# Nanobody mutations at a flavoprotein oxidoreductase surface

A surface rich in alanine and glycine offers a binder few large side chains to grip. This site on an alphaproteobacterial flavoprotein oxidoreductase posed that problem, combining loops of small residues with a strand and scattered charges.

Target sequence: MPWISETANASPERPPGPSAGHGICEAEFKAAMRQVAYSVAVVTCHHDGARDGLAATSICPVSAHPPVLLVCVNGEASALPLILDGGAFAVNYLTEDQHPVARAFSSAETDSDTRFGEGAWAGLETGAPVLAGALASFDCRLENSITYGSHRLLFGRVVATTLLGDSGLLYRDRQFRRLAPAK

Starting nanobody (VHH) sequence: QVQLVESGGGLVQAGDSLRVSCAGSGFTGRIRLMGWFRQAPGKEREFVASIDTDGIINYADSVRGRFTISRDNAESMMYLQMNSLKPEDTAVYYCAAFILLSRTAGVKTAYFYWGQGTQVTVSS

Modelled complex:
């Protein structure tokens, strides 16, 4: 399972010794994961007049019938309480040109209003902010969630979408990437 | 069919002001948001400003305090007043619209449309 680690911190449920005896260490895991390319999205939410979001790559389709997405979010992410309390989120897959949006939502030091200043946003069905001009967006009601260690797995029932299409933004080895032309 | 037509671009000197306009027509649904984007030569298109139907306005940091977006709801017109222009504001300015298409109860699809662009050139 891909690790969406823009967070360097593992859960502190048990003080770790050195990586001995329990598989590979964190550094080895991260080094290998950096070789994999991921589609870049921004997961956004809205609750009680507040907006927030995070850049994310750990997203996969669960099923088409019903239409459900899975998003893996660090438990310390500022957006997580808003998602849980509001019961909704949007997944906004980015185009190559939208890497400034990805960067804005990757910085823990940037406040919410400044992050949203990198794009035009509007709610569709749930009120979660949808990025105008995104590669594709999925407006989701939170259907279920599971806590696993330091992370929360969010299952979103898709209730609205956008239709645009373009070349998607990728992330590999700590850098934004683009798709090569099709052969 | 949806059409967005920009006008008001031109050549101005650094420090000058310019107002660009966007006229929209042919909408098949409700305008949820309108906005301005720009693309300088050799650069990626970037967000400039937006205004939505709730009256919420957002600006890119690079233009905040210098640019003002406004909308005439009755005419489907949107404007961008650009003050204190700098050479780095030189770009093609695109109008954009985010249109909600309401089909059946509970089903929403949104479409995003671009205009053709208007050139703004700021000489130093």
């Amino acid at each position: 399972m891909p690790w969406i680690s823009e967070t360097a911190n593992a859960s502190p449920e048990r003080p770790p010794g050195p990586s001995a005896g329990h598989g590979i260490c964190e550094a080895e895991f991260k080094a290998a994961m950096r070789q994999v390319a991921y589609s870049v999205a921004v997961v956004t939410c809205h609750h009680d007049g507040a907006r927030d979001g995070l850049a994310a790559t750990s997203i996969c389709p669960v099923s088409a019938h019903p239409p459900v997405l899975l998003v893996c979010v660090n438990g310390e992410a500022s957006a997580l309480p808003l998602i849980l309390d509001g019961g909704a989120f949007a997944v906004n897959y980015l185009t190559e040109d939208q890497h400034p949006v990805a960067r804005a939502f990757s910085s823990a030091e940037t406040d919410s209003d400044t992050r949203f200043g990198e794009g035009a946003w509007a709610g569709l069905e749930t009120g979660a902010p949808v990025l105008a001009g995104a590669l594709a967006s999925f407006d989701c009601r939170l259907e279920n969630s599971i806590t696993y260690g330091s992370h929360r797995l969010l299952f979103g029932r898709v209730v609205a979408t956008t239709l645009l299409g373009d070349s998607g933004l990728l992330y590999r080895d700590r850098q934004f990437r683009r798709l090569a032309p099709a052969k | 069919q949806v059409q967005l037509v920009e006008s008001g671009g031109g050549l101005v000197q650094a420090g000058d002001s310019l107002r660009v306009s966007c006229a929209g027509s042919g909408f098949t649904g409700r305008i949820r948001l309108m906005g301005w984007f720009r693309q300088a030569p050799g650069k990626e298109r970037e967000f400039v400003a937006s205004i939505d139907t709730d009256g919420i306005i957002n600006y890119a940091d690079s233009v905040r305090g210098r640019f003002t977006i406004s909308r005439d709801n009755a005419e489907s017109m949107m404007y961008l007043q650009m003050n204190s222009l700098k050479p780095e504001d030189t770009a093609v300015y695109y109008c954009a619209a985010f249109i909600l298409l309401s089909r059946t109860a509970g089903v929403k699809t949104a479409y995003f449309y671009w205009g053709q662009g208007t050139q703004v050139t700021v000489s130093s």

All structures and binding outcomes were computed rather than measured. Numbering was sequential along each chain, not by an antibody scheme. Every mutation was made in the binder, on the best design so far, called the parent sequence.

## 1. S50R/F98L

S50 in CDR2 grazed target A120, while F98 in CDR3 lay against target A122, L124, V130, A132 and T162. Against the parent sequence, S50R/F98L was predicted to bind far more weakly. No reliable complex emerged. Arginine may have been too bulky or polar beside target A120, but the two mutations were not separated.

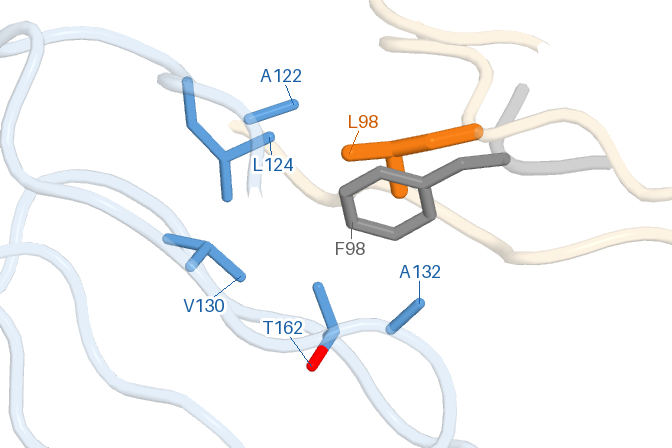
F98L near target A122, L124, V130, A132 and T162, with the old side chain gray, the new orange and target residues blue. These views use one predicted model apiece and draw its polar contacts as dashes; some don't hold up in repeat predictions, and the text doesn't count them.

## 2. L33N

L33 in CDR1 rested on target A120 and A122. For L33N, binding was expected to be much weaker than the parent's. The binder could not be placed with confidence, suggesting that a polar amide was a poor substitute for leucine against these alanines.

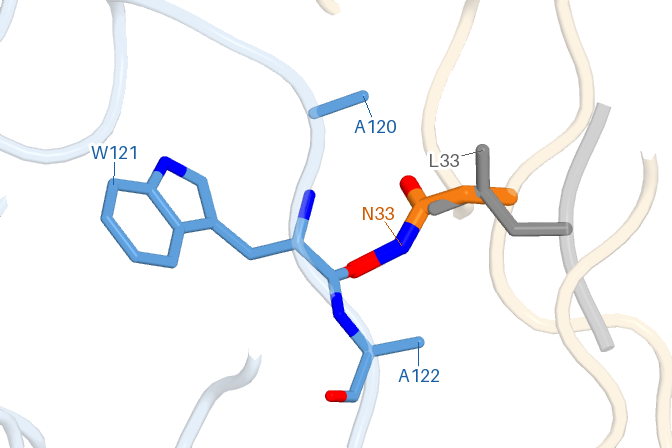
L33N beside target A120, W121 and A122.

## 3. F98L/T104Y

In CDR3, F98 covered the largely nonpolar patch around target A132, whereas T104 had no stable contact. Versus the parent, F98L/T104Y was predicted to be about as good a binder, and it was not kept. L98 only brushed the patch, and Y104 found no steady partner. This tolerance of leucine implicated S50R in the first mutant.

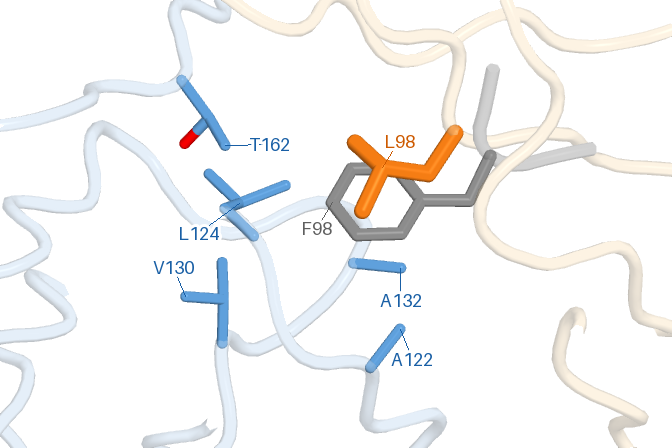
F98L facing target A122, L124, V130, A132 and T162.

## 4. S50M/K108L

S50 lightly contacted target A120, and K108 in CDR3 skimmed target E125 and V159–T161. With S50M/K108L, predicted affinity roughly matched that of the parent, which was retained. M50 settled against target A120. L108 met target L124 and A160 and formed backbone hydrogen bonds with V159 and T161. The contacts did not explain why these additions brought no gain.

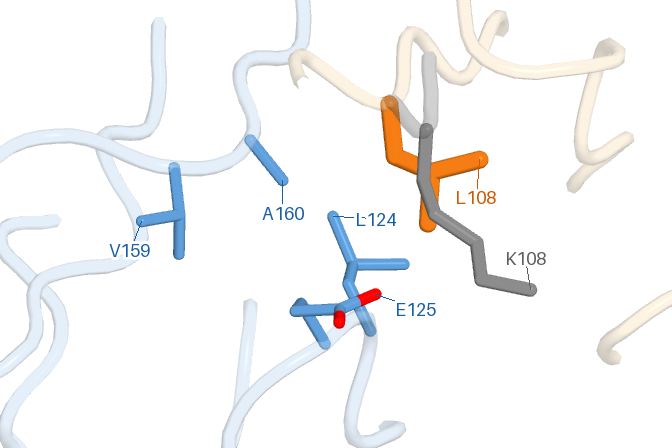
K108L near target L124, E125, V159 and A160.

## 5. L33M/Y59H

L33 contacted target A120 and A122, and Y59 in CDR2 just reached target G117. Compared with the parent, L33M/Y59H was modelled as far weaker. It gave no dependable pose. Methionine preserved hydrophobicity, so leucine's branched shape may have mattered, although Y59H could also have been responsible.

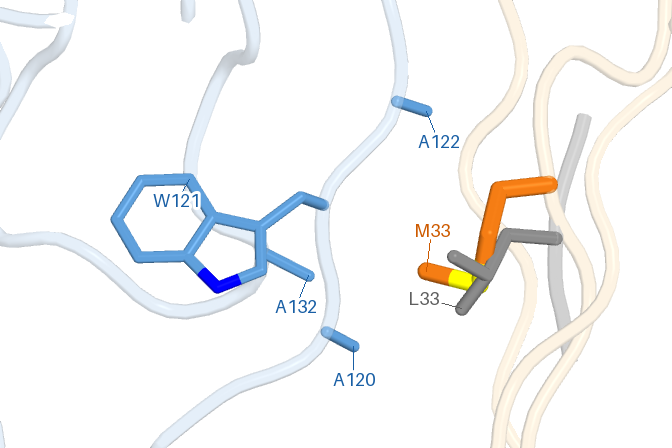
L33M beside target A120, W121, A122 and A132.

## 6. L33V/F112A

L33 sat on target A120 and A122, and F112 in CDR3 on target A132 and G133. For L33V/F112A, expected binding fell far below the parent's. No convincing binding mode remained. Shortening both side chains probably removed nonpolar contact that such small target residues could not restore.

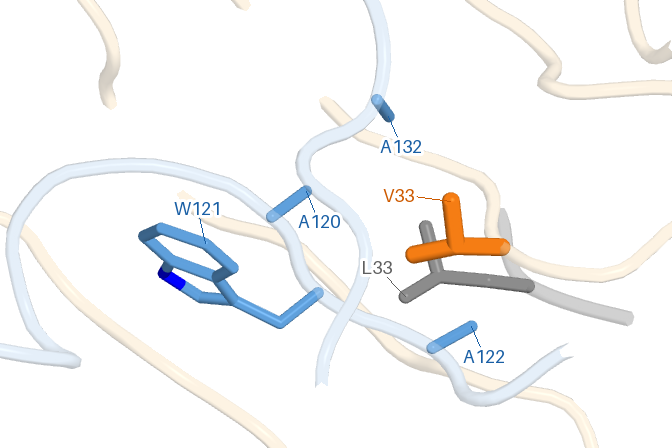
L33V beside target A120, W121, A122 and A132.

## 7. K108Y/T109I

K108 loosely contacted target E125 and V159–T161, and its CDR3 neighbor T109 grazed target T161. Versus the parent, K108Y/T109I was predicted to be the stronger binder, and it became the parent sequence.

Y108 hydrogen-bonded to target E125, lay against A160 and paired with the backbone of T161. I109 lightly touched target L163. Binder N58 gained hydrogen bonds to the target backbone at F116 and G119, while binder F98 left target A122 and L124. Tyrosine's ring and hydroxyl plausibly suited this mixed nonpolar and acidic surface, though neither mutation was tested alone.

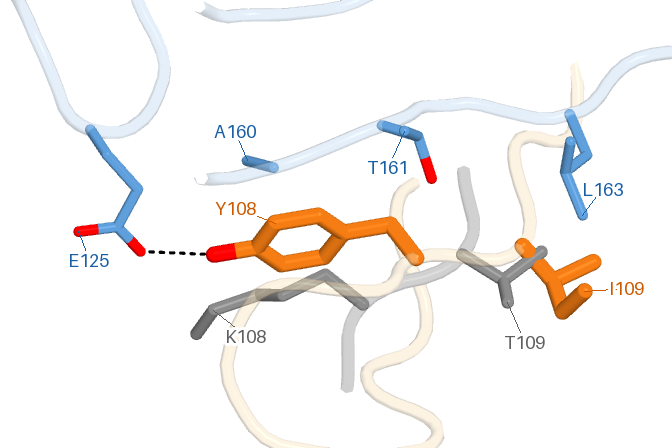
K108Y/T109I near target E125, A160, T161 and L163, with the old binder overlaid on the new pose.

## 8. F98L

F98 now rested on target A132. With F98L alone, predicted affinity decreased relative to the parent. L98 contacted target L124 instead. Binder R30 gained a salt bridge to target E125, but binder N58 lost its bond to target F116. The aromatic ring apparently mattered more in this arrangement than in the starting one.

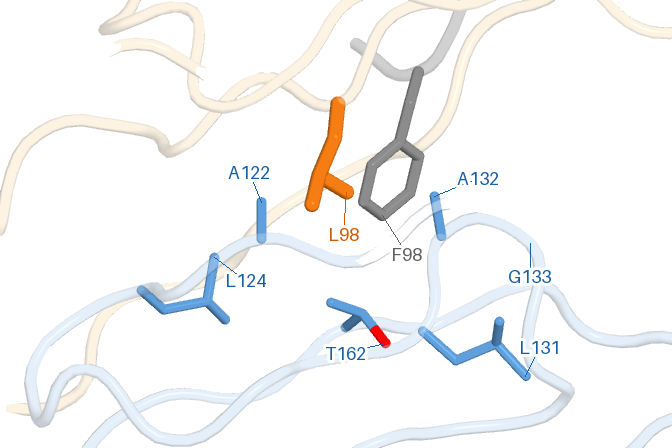
F98L among target A122, L124, A132 and T162.

## 9. L33V/Y108F

L33 lay against target A120 and W121, while Y108 engaged target E125, A160 and T161. Against the parent, L33V/Y108F was computed to bind more weakly. V33 contacted target A122 instead. F108 kept the backbone bond but, lacking a hydroxyl, lost the hydrogen bond to target E125. Binder N58 also lost its bonds to the target backbone. Either mutation could have caused the decline.

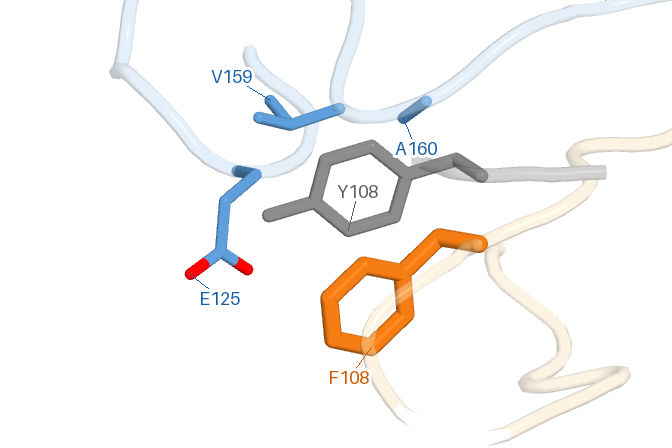
Y108F near target E125, V159 and A160, with the old binder overlaid on the new pose.

## 10. G106D/Y108V

Both CDR3 residues bonded to the backbone of target T161, and Y108 also contacted target E125 and A160. For G106D/Y108V, binding was expected to be much weaker than the parent's. D106 lost its backbone bond and only grazed target V159. V108 still paired with the strand but no longer reached target E125. The loop may have needed glycine's flexibility, tyrosine's reach, or both.

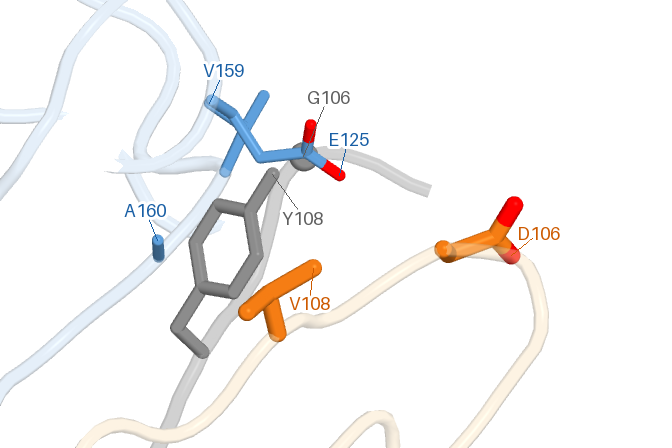
G106D/Y108V near target E125, V159 and A160, with the old binder overlaid on the new pose.

## 11. Y108H/F112Y

Y108 spanned target E125, A160 and T161, and F112 covered target A132 and G133. Versus the parent, Y108H/F112Y was predicted to be by far the weaker binder. Its placement was too uncertain to assign contacts. Both positions stayed aromatic, so a ring alone seemed insufficient for at least one of them.

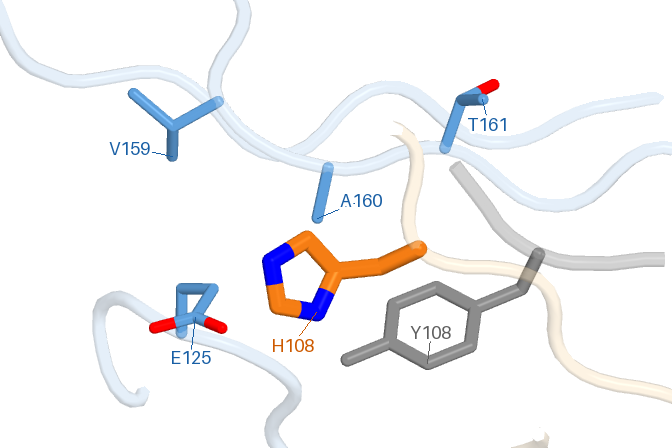
Y108H beside target E125, V159, A160 and T161.

## 12. Y111D

Y111 in CDR3 made marginal contact with target L164. With Y111D, predicted affinity increased over the parent's, and the mutation was carried forward. D111 still only brushed target L164, but binder Y108 gained contact with target T162 and a backbone bond to L163. The benefit was probably indirect, with the smaller residue letting CDR3 settle along the strand.

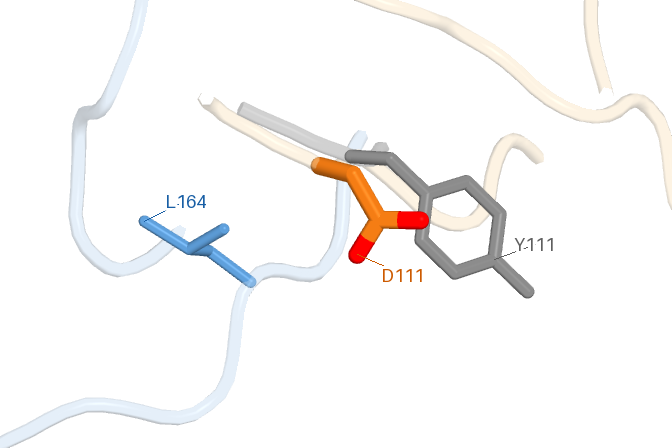
Y111D next to target L164.

## 13. F112Y

F112 lay over target A132 and G133. Compared with the parent, F112Y was modelled as far weaker. Y112 kept both contacts, but binder A110 lost its backbone bond to target L163. The added hydroxyl may have fitted poorly at this close nonpolar contact and disturbed the nearby strand pairing.

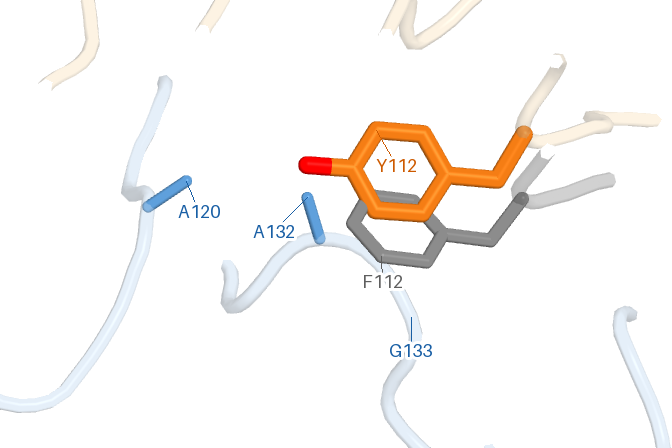
F112Y facing target A120, A132 and G133.

## 14. F98W/V107G

F98 contacted target A132, and V107 in CDR3 skimmed target T161. For F98W/V107G, binding was expected to be stronger than the parent's, and both mutations were kept.

W98 reached target T162 as well as A132, while G107 remained peripheral. Binder A110 also gained contact with target T162. In the binder framework, D61 hydrogen-bonded to target T114, and R64 to the backbone of target D113. The larger ring may have filled the patch better, and glycine may have relaxed the loop, but their effects were not isolated.

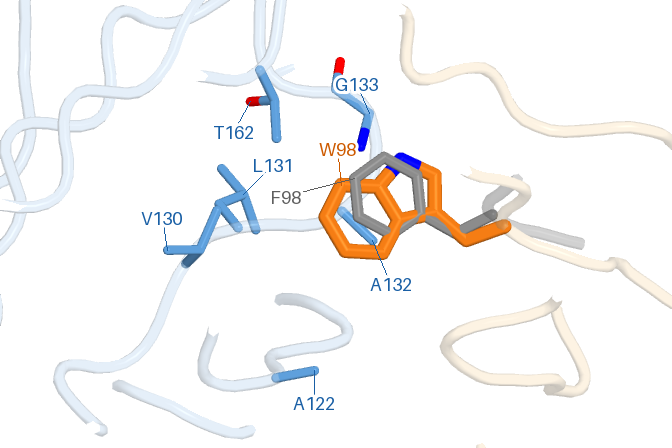
F98W among target A122, V130, A132 and T162.

## 15. A110Y

A110 in CDR3 sat against target T162 and paired with the backbone of L163. Versus the parent, A110Y was predicted to be a much weaker binder. Y110 added contacts with target L124 and A160 and hydrogen bonds to E125 and T161, but the pose shifted. Binder L33 lost target W121 and A132, binder F47 lost target G117, and binder E44 approached the similarly negative target D97. The bulky ring probably gained local contact at the expense of overall fit.

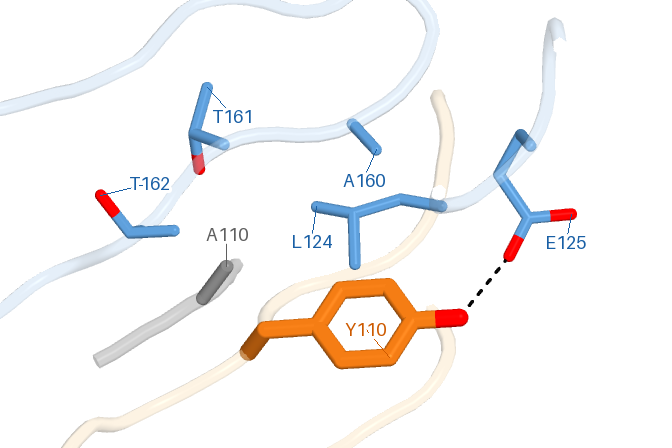
A110Y near target L124, E125 and A160–T162, with the old binder overlaid on the new pose.

## 16. W98L/G107F

W98 covered target A132 and T162, and G107 grazed target T161. With W98L/G107F, predicted affinity dropped sharply relative to the parent. L98 only brushed target A122 and L124, while F107 lay against target V159 and T161. Binder R32, L33 and N58 each lost contact. Removing the large ring was a plausible cause, although added bulk at binder position 107 may have contributed.

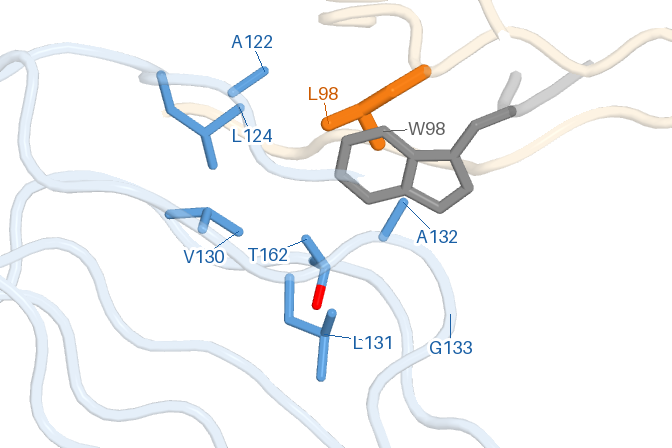
W98L among target A122, L124, A132 and T162.

## The final design and what the site favored

The best design was mutant 14, which carried F98W/V107G/K108Y/T109I/Y111D. It had a confidently modelled interface and was predicted to bind far more strongly than the start.

Final sequence: QVQLVESGGGLVQAGDSLRVSCAGSGFTGRIRLMGWFRQAPGKEREFVASIDTDGIINYADSVRGRFTISRDNAESMMYLQMNSLKPEDTAVYYCAAWILLSRTAGGYIADFYWGQGTQVTVSS

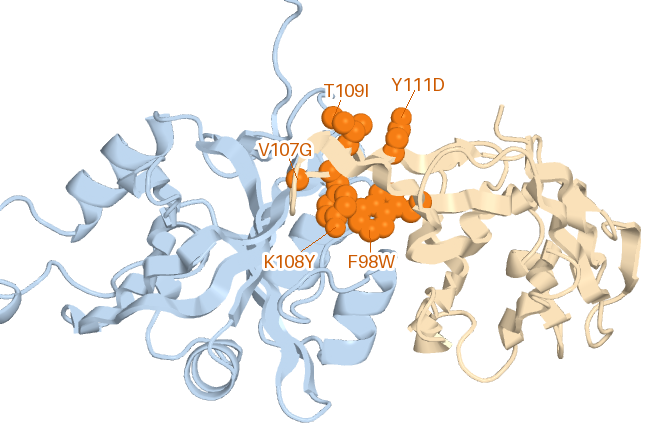
The final complex, with the target pale blue, the binder pale orange and side chains differing from the start as orange spheres.

The predictions favored closely fitted hydrophobic side chains over the target's small residues: binder L33 on target A120, W121 and A132, binder F47 along target G117–A120, binder F112 on target A132 and G133, and a large aromatic at binder position 98 against target A132 and T162.

They also favored backbone pairing of binder G106, Y108 and A110 with target T161 and L163. This CDR3 stretch fared best with tyrosine at 108, isoleucine at 109, aspartate at 111 and small residues at 106, 107 and 110. Binder R32, E44, N58, D61 and R64 supplied further hydrogen bonds, though none was varied.

The clearest changes to avoid in the binder were asparagine at 33, leucine at 98 once CDR3 had been remodelled, a bulky ring at 110 and an added hydroxyl at 112. Overall, the predictions favored preserving the fit across both loop and strand over adding contacts at any single position.